# A minibinder against an Enterobacter antiterminator Q family protein

A phenylalanine projects from one helix of the target, flanked by two glycines that lie a turn apart. This ring is the landmark of the site addressed here by a 93-residue helical minibinder, and the target is an antiterminator Q family protein from Enterobacter. Nothing has been measured at the bench: every structure and outcome below comes from computational prediction.

Target sequence: MQNQGIAAARDDALIIDCCLAKLKLKRPDEYDLIFDHYVKDVSKRAIGRRLKLSEGMVRIKFLMAEGFVEGCLSMLDIKLEMDDWH

Starting binder: SNSWENMSPEEQEFYIRTADLFTLVAGALAAQQGILRYAEEDEGRNDPEVQAFVESQRDQFAKIDRLAELTAQYPNLLDAPEELIEELEAFFA

Folding the sequences together gives this model.
Amino acid sequence: MQNQGIAAARDDALIIDCCLAKLKLKRPDEYDLIFDHYVKDVSKRAIGRRLKLSEGMVRIKFLMAEGFVEGCLSMLDIKLEMDDWH
Amino acid sequence: SNSWENMSPEEQEFYIRTADLFTLVAGALAAQQGILRYAEEDEGRNDPEVQAFVESQRDQFAKIDRLAELTAQYPNLLDAPEELIEELEAFFA
């Protein structure tokens, strides 16, 4: 395994992709919201109409999805710092 | 520091399992903090549906706070007690 070379050249996009893959595996409905909005450019209003949710509750759903990703990134940042010591 | 290549296969499996669960706790806590900020300091403050949602989540949010405190006690993931791991698995089942 090219651990040291991978750590030194690690791409933020690859780290984010790992977090999104974990979101898709663990919380597929939240992944779909993130993908629909950020990749397919579906508005949060359109998502709210589909799910029959108010604007406030759509925002809650996005806070849930984005919080999962933030937590995954936080854990990976801790791992990256520990790997840098090697 | 826990070097991956120095772990036995059993330690590697436990490490990944524990890291996945601690990640879920960190995500749940971050989401909770964002929701509470929205409900207390932003447009959600005056939204009755948001307020009802936050109240409905009171016990869940308290449990997330407690689990976050417990996981913070184990910066070295291999030190996490099995009882905590089992509780996290049940919580996120």

The binder's first helix runs along the target helix bearing that phenylalanine, F68, while its second helix meets the target around S54, M57 and I60. Each mutant is made from the best design so far, the incumbent, and compared with it. Substitutions always refer to the binder.

## Along the first helix

Y38I scores below the starting design. The binder's tyrosine, late in the first helix, lies against target G56, R59 and L63, whereas isoleucine exchanges G56 for I60. The binder also shifts, gaining contacts with target M82 but losing others, including the salt bridge from its D20 to target K22. The long aromatic side chain may help hold the helix in register.

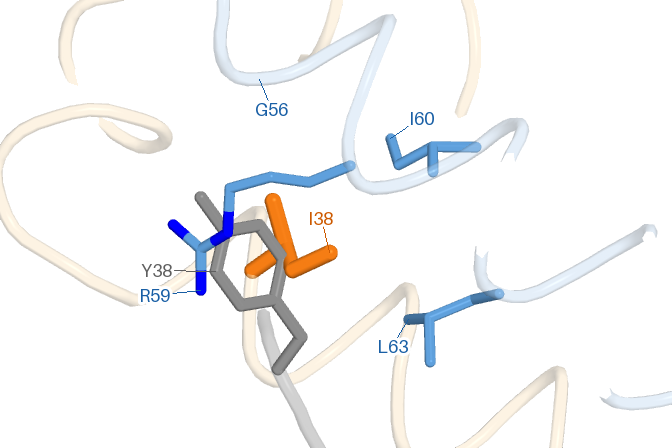
Y38I, with the old side chain in gray, the new one in orange, and target G56, R59, I60 and L63 in blue. In every panel, a dashed line is a polar contact in that particular model; the text goes by what most predictions agree on, which may be fewer bonds.

With A31K, predicted binding is weaker. The alanine rests on target M64. Lysine keeps that contact, reaches target G67 and F68 and pairs with target E30, but it also brings its positive charge close to target R27. Repulsion or crowding plausibly outweighs the new salt bridge.

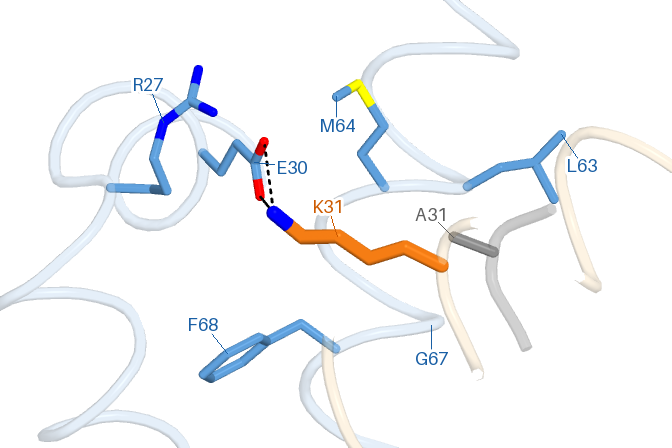
A31K among target R27, E30, M64, G67 and F68.

G27L makes the modelled interaction much weaker. The binder's glycine only grazes target G67, F68 and G71, and with leucine there the binder cannot be placed reliably. Glycines facing one another let helices approach closely, so the sparse contact probably reflects a lack of room.

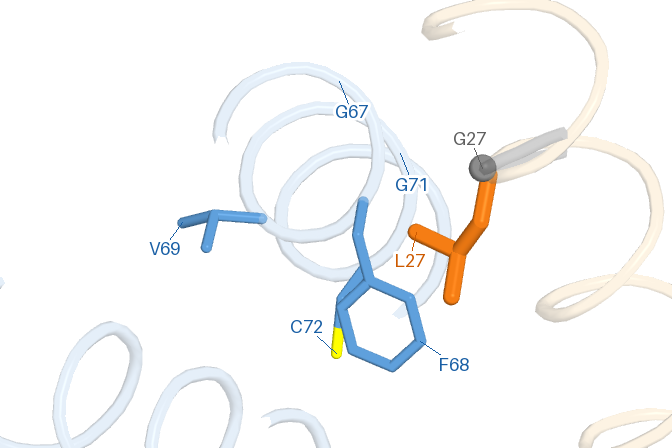
G27L opposite target G67, F68, G71 and C72.

T23W, a turn earlier, scores level with the incumbent. Threonine sits against target C72 and M75; tryptophan keeps M75 and trades C72 for K22, while binder F22 loses its own contact with M75. This position evidently accommodates a large ring without profiting from it.

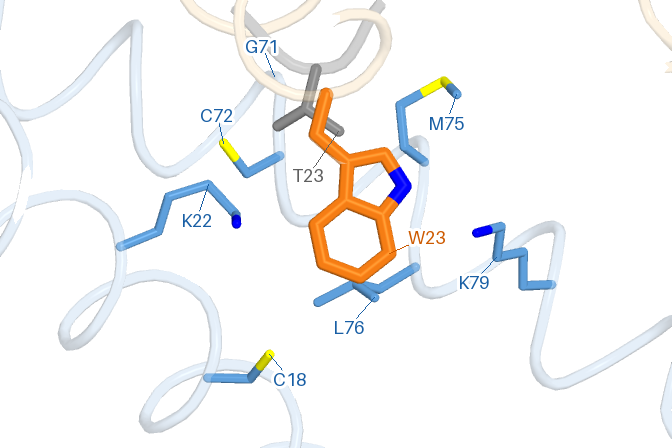
T23W beside target K22, C72, M75 and L76.

S3D leaves predicted binding essentially unchanged. Neither serine nor aspartate makes a lasting contact with the target from this loop at the binder's N terminus, so the added charge has no obvious partner.

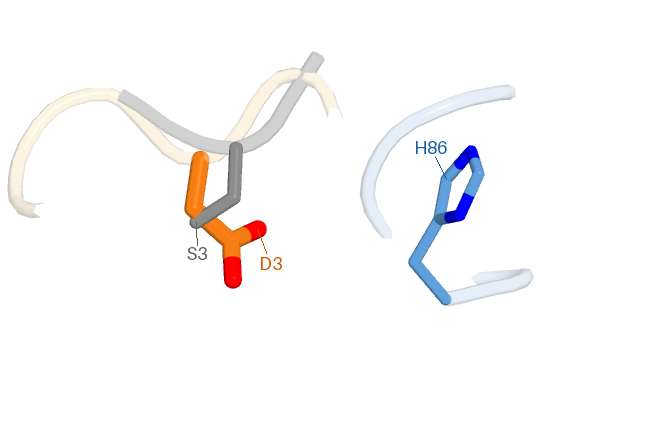
S3D, shown with target H86.

Back on the first helix, T23V makes little difference to the modelled interface. Valine retains target C72 and M75 and adds K22 and L76, as suits a nonpolar side chain of threonine's shape. Binder A26 replaces F22 against target M75. With no net benefit, the starting design remains the incumbent.

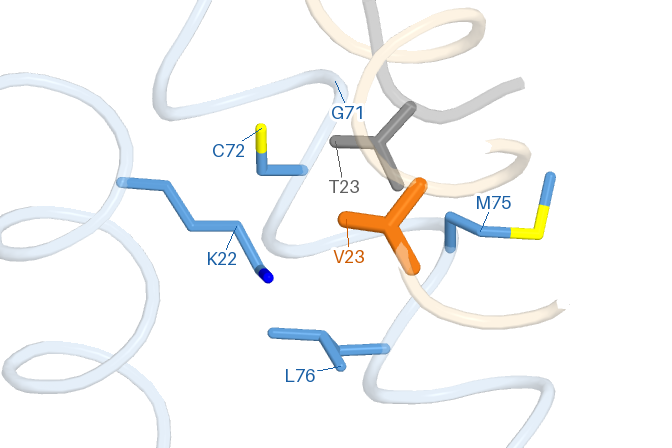
T23V with target K22, C72, M75 and L76.

## The second helix and the patch around target I60 and M64

F53D scores about the same as the incumbent. The ring on the binder's second helix covers target M57 and I60, and aspartate keeps only M57. Meanwhile binder T23, A26 and A31 pick up target L76, M75 and F68, respectively, which may offset the lost hydrophobic cover.

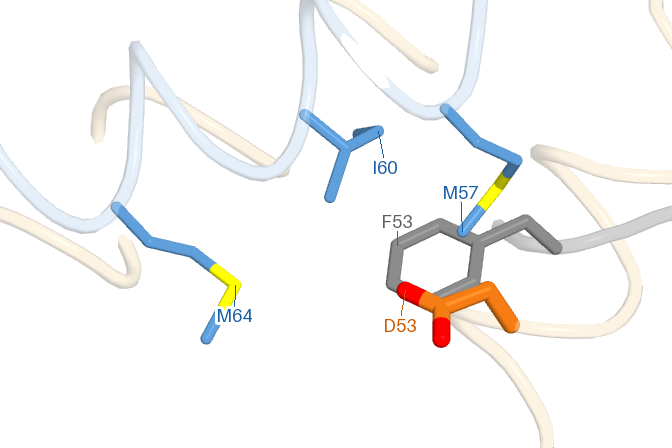
F53D facing target M57, I60 and M64.

Predicted binding holds steady with E49R. The glutamate hydrogen-bonds to target S54 and leans on M57, and arginine preserves only the latter contact. Elsewhere, gains at target K22 and K26 accompany losses at M75 and G67. Tolerance of a charge reversal suggests that charge matters little here.

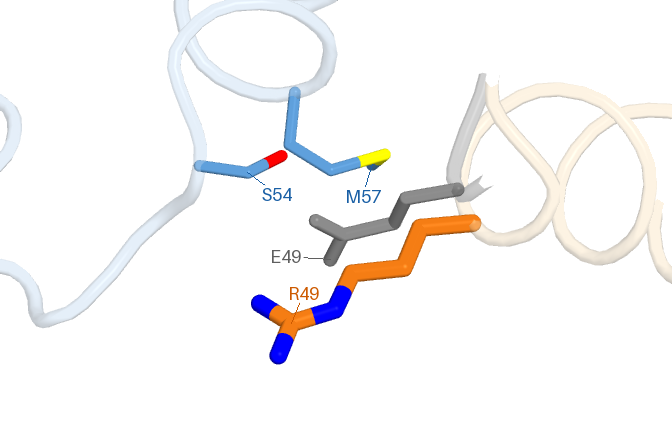
E49R next to target S54 and M57.

E49Q neither strengthens nor weakens the modelled interaction appreciably. Glutamine also stays on target M57 and gives up the bond to S54. Binder D47 now hydrogen-bonds to target S54 and the backbone of G56, perhaps compensating.

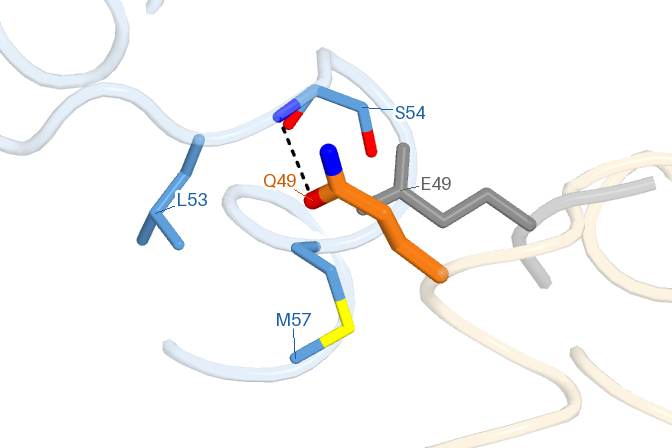
E49Q near target L53, S54 and M57.

On the first helix, A31L causes the modelled interface to deteriorate sharply. Where alanine fitted against target M64, leucine leaves no dependable arrangement of the complex. A hydrophobic residue ought to suit a methionine neighbor, so, taken with the lysine result, size looks like the problem.

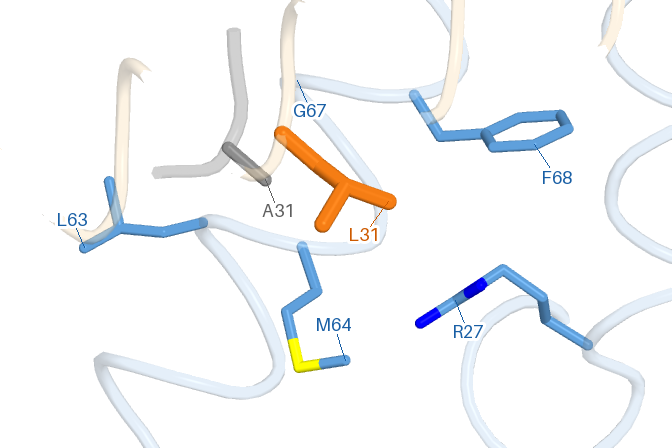
A31L with target R27, M64, G67 and F68.

V50E scores above the incumbent. Valine, on the second helix, contacts only target G56. Glutamate keeps that contact, extends along target I60 and forms a salt bridge with R59, so both its aliphatic stem and its charged tip find suitable partners, a likely source of the gain. Binder L24, A26 and A31 also acquire contacts with target K22, M75 and F68, respectively, while binder F22 leaves M75 and binder A30 leaves G67. V50E is carried forward.

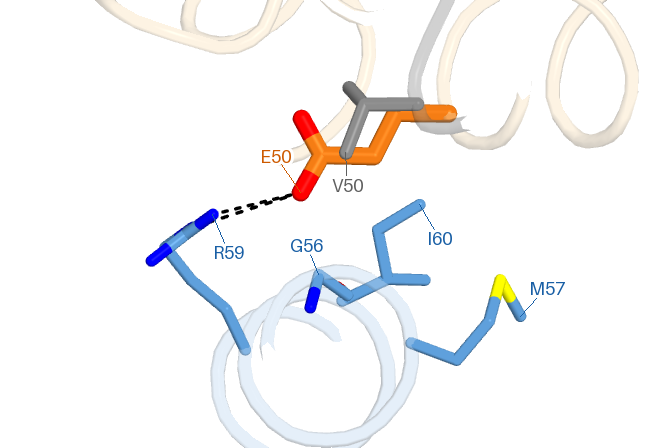
V50E alongside target G56, M57, R59 and I60.

In this new background, F53S gives much weaker predicted binding. The phenylalanine now spans target M57, I60 and M64; serine reaches only M57, and the binder shifts. Since aspartate was tolerated earlier, the ring is not needed in every setting. It may matter more once binder E50 is present, but both the replacement and the background differ, so the cause is unresolved.

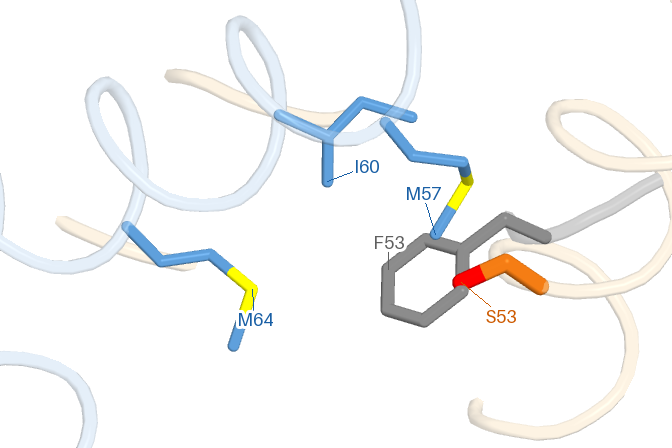
F53S facing target M57, I60 and M64.

## The glycine face and the edge at target K26

G27N scores far below the incumbent. Glycine skims target G67, F68, G71 and C72, whereas the asparagine mutant has no convincing docked position. A polar side chain thus fares like leucine, pointing again to a shortage of space.

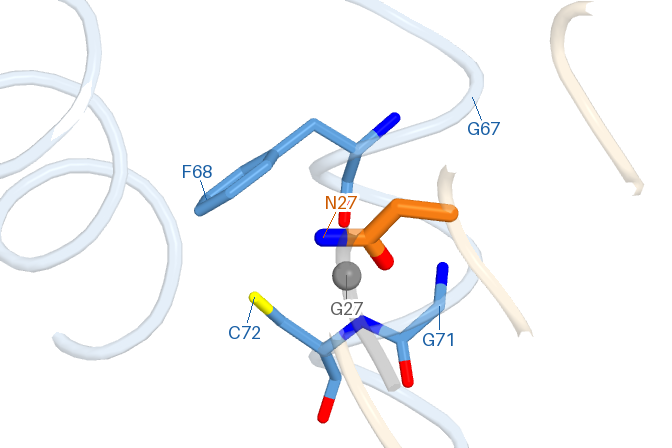
G27N opposite target G67, F68, G71 and C72.

The modelled interaction gets much weaker with F92D, near the end of the binder's third helix. Phenylalanine hydrogen-bonds to target K26 through its backbone, and aspartate makes a salt bridge to that lysine instead. Binder L24 loses target K22, while binder F22 regains M75. These contacts do not explain so large a drop; possibly the ring supports the binder's own fold.

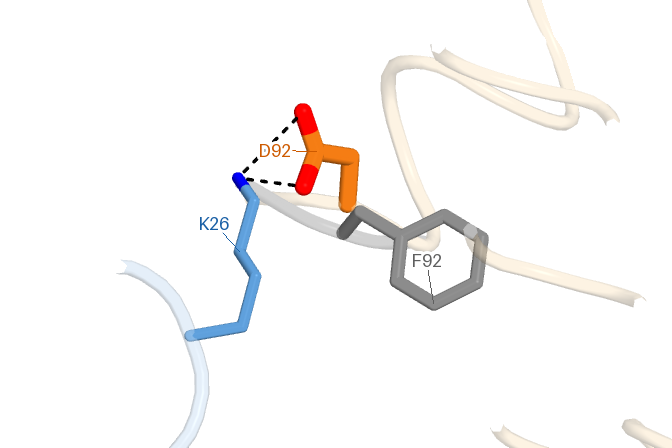
F92D and target K26, with the old binder superimposed on the new pose.

## The first helix from target I60 to M75

With I35V, the modelled interface improves. The incumbent's isoleucine touches target L63 and M64, while valine touches I60 and M64, and binder Y38 gains I60 as well. Removing one carbon may let this stretch of helix settle more comfortably on the hydrophobic patch. The incumbent is now V50E/I35V.

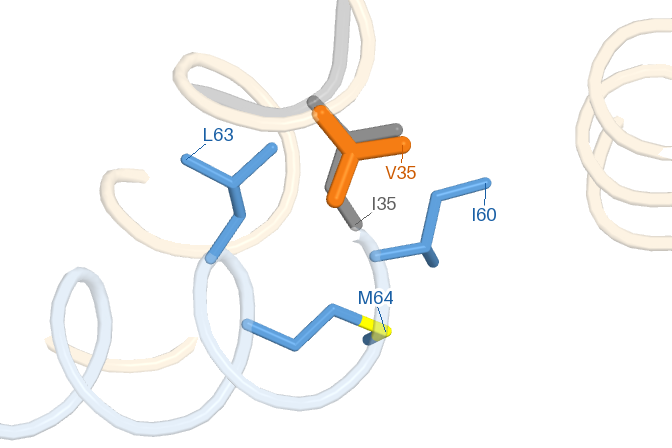
I35V against target I60, L63 and M64.

V35L scores on a par with that incumbent. Leucine contacts the same target residues, I60 and M64, and binder F61 also reaches M64. Because leucine is as large as isoleucine, valine's advantage seems to reflect shape and access to I60 more than size alone. Valine stays.

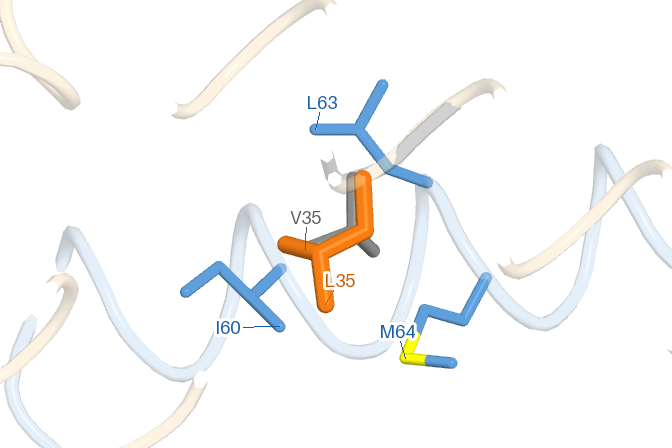
V35L against target I60, L63 and M64.

Predicted binding is far weaker for A31F. Alanine by now nestles against both target M64 and F68, and phenylalanine in its place yields no trustworthy complex. Any attraction between the aromatic rings appears to count for less than the room a second ring would need.

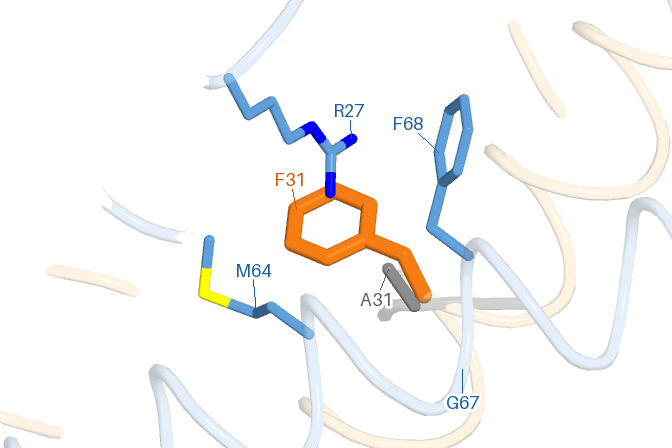
A31F among target R27, M64, G67 and F68.

A26G leaves the modelled interaction about as strong as before. The alanine methyl meets target M75, whereas glycine merely brushes G71, C72 and M75. That methyl seems to contribute little, and the substitution is not kept.

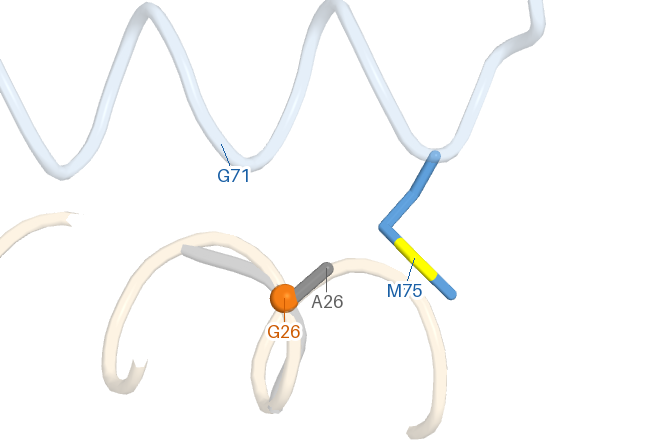
A26G beside target G71 and M75.

G27L, now made on V50E/I35V, scores far below the incumbent. The glycine's light contact with target G67, F68, G71 and C72 gives way to an uncertain placement of the whole binder. The substitutions at binder positions 35 and 50 apparently create no extra room here.

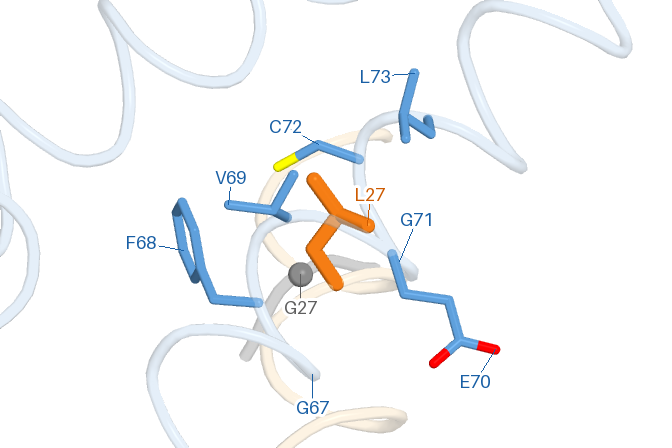
G27L with target G67, F68, G71 and C72, the mutant superimposed on the earlier design's pose.

## What the target asks of a binder

The highest-ranked design in the series is V50E/I35V. Its predicted binding is much stronger than that of the starting design, and its interface is modelled with confidence.

Final binder: SNSWENMSPEEQEFYIRTADLFTLVAGALAAQQGVLRYAEEDEGRNDPEEQAFVESQRDQFAKIDRLAELTAQYPNLLDAPEELIEELEAFFA

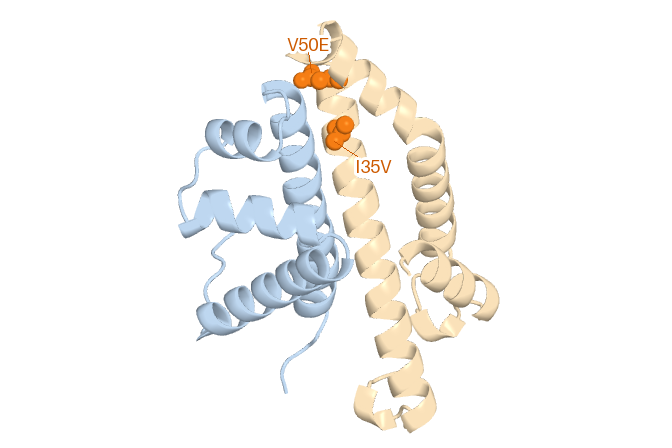
The final complex, with the target in pale blue, the binder in pale orange and the side chains of V50E/I35V as orange spheres.

The predictions favor a binder helix that stays very small where it passes target G67, F68 and G71: glycine at binder position 27 and alanine at 31. Every larger residue tried at either position scores lower, whether or not it is hydrophobic.

Around target I60, L63 and M64, they favor well-fitted hydrophobic side chains, with valine or leucine at binder position 35 and tyrosine over isoleucine at 38. In the final model, target R59 takes both a hydrogen bond from that tyrosine and a salt bridge from the preferred glutamate at binder position 50. With this glutamate present, phenylalanine is best retained at binder positions 53 and 92.

Binder D20 and L24 hold the other end of the modelled interface near target K22, although neither is varied here. Binder positions 3, 23, 26 and 49 tolerate the substitutions tried without benefit. The models argue chiefly against adding bulk where the helices come closest, and against judging a substitution by a new salt bridge alone: one accompanies stronger predicted binding at binder position 50, but weaker predicted binding at 31 and 92.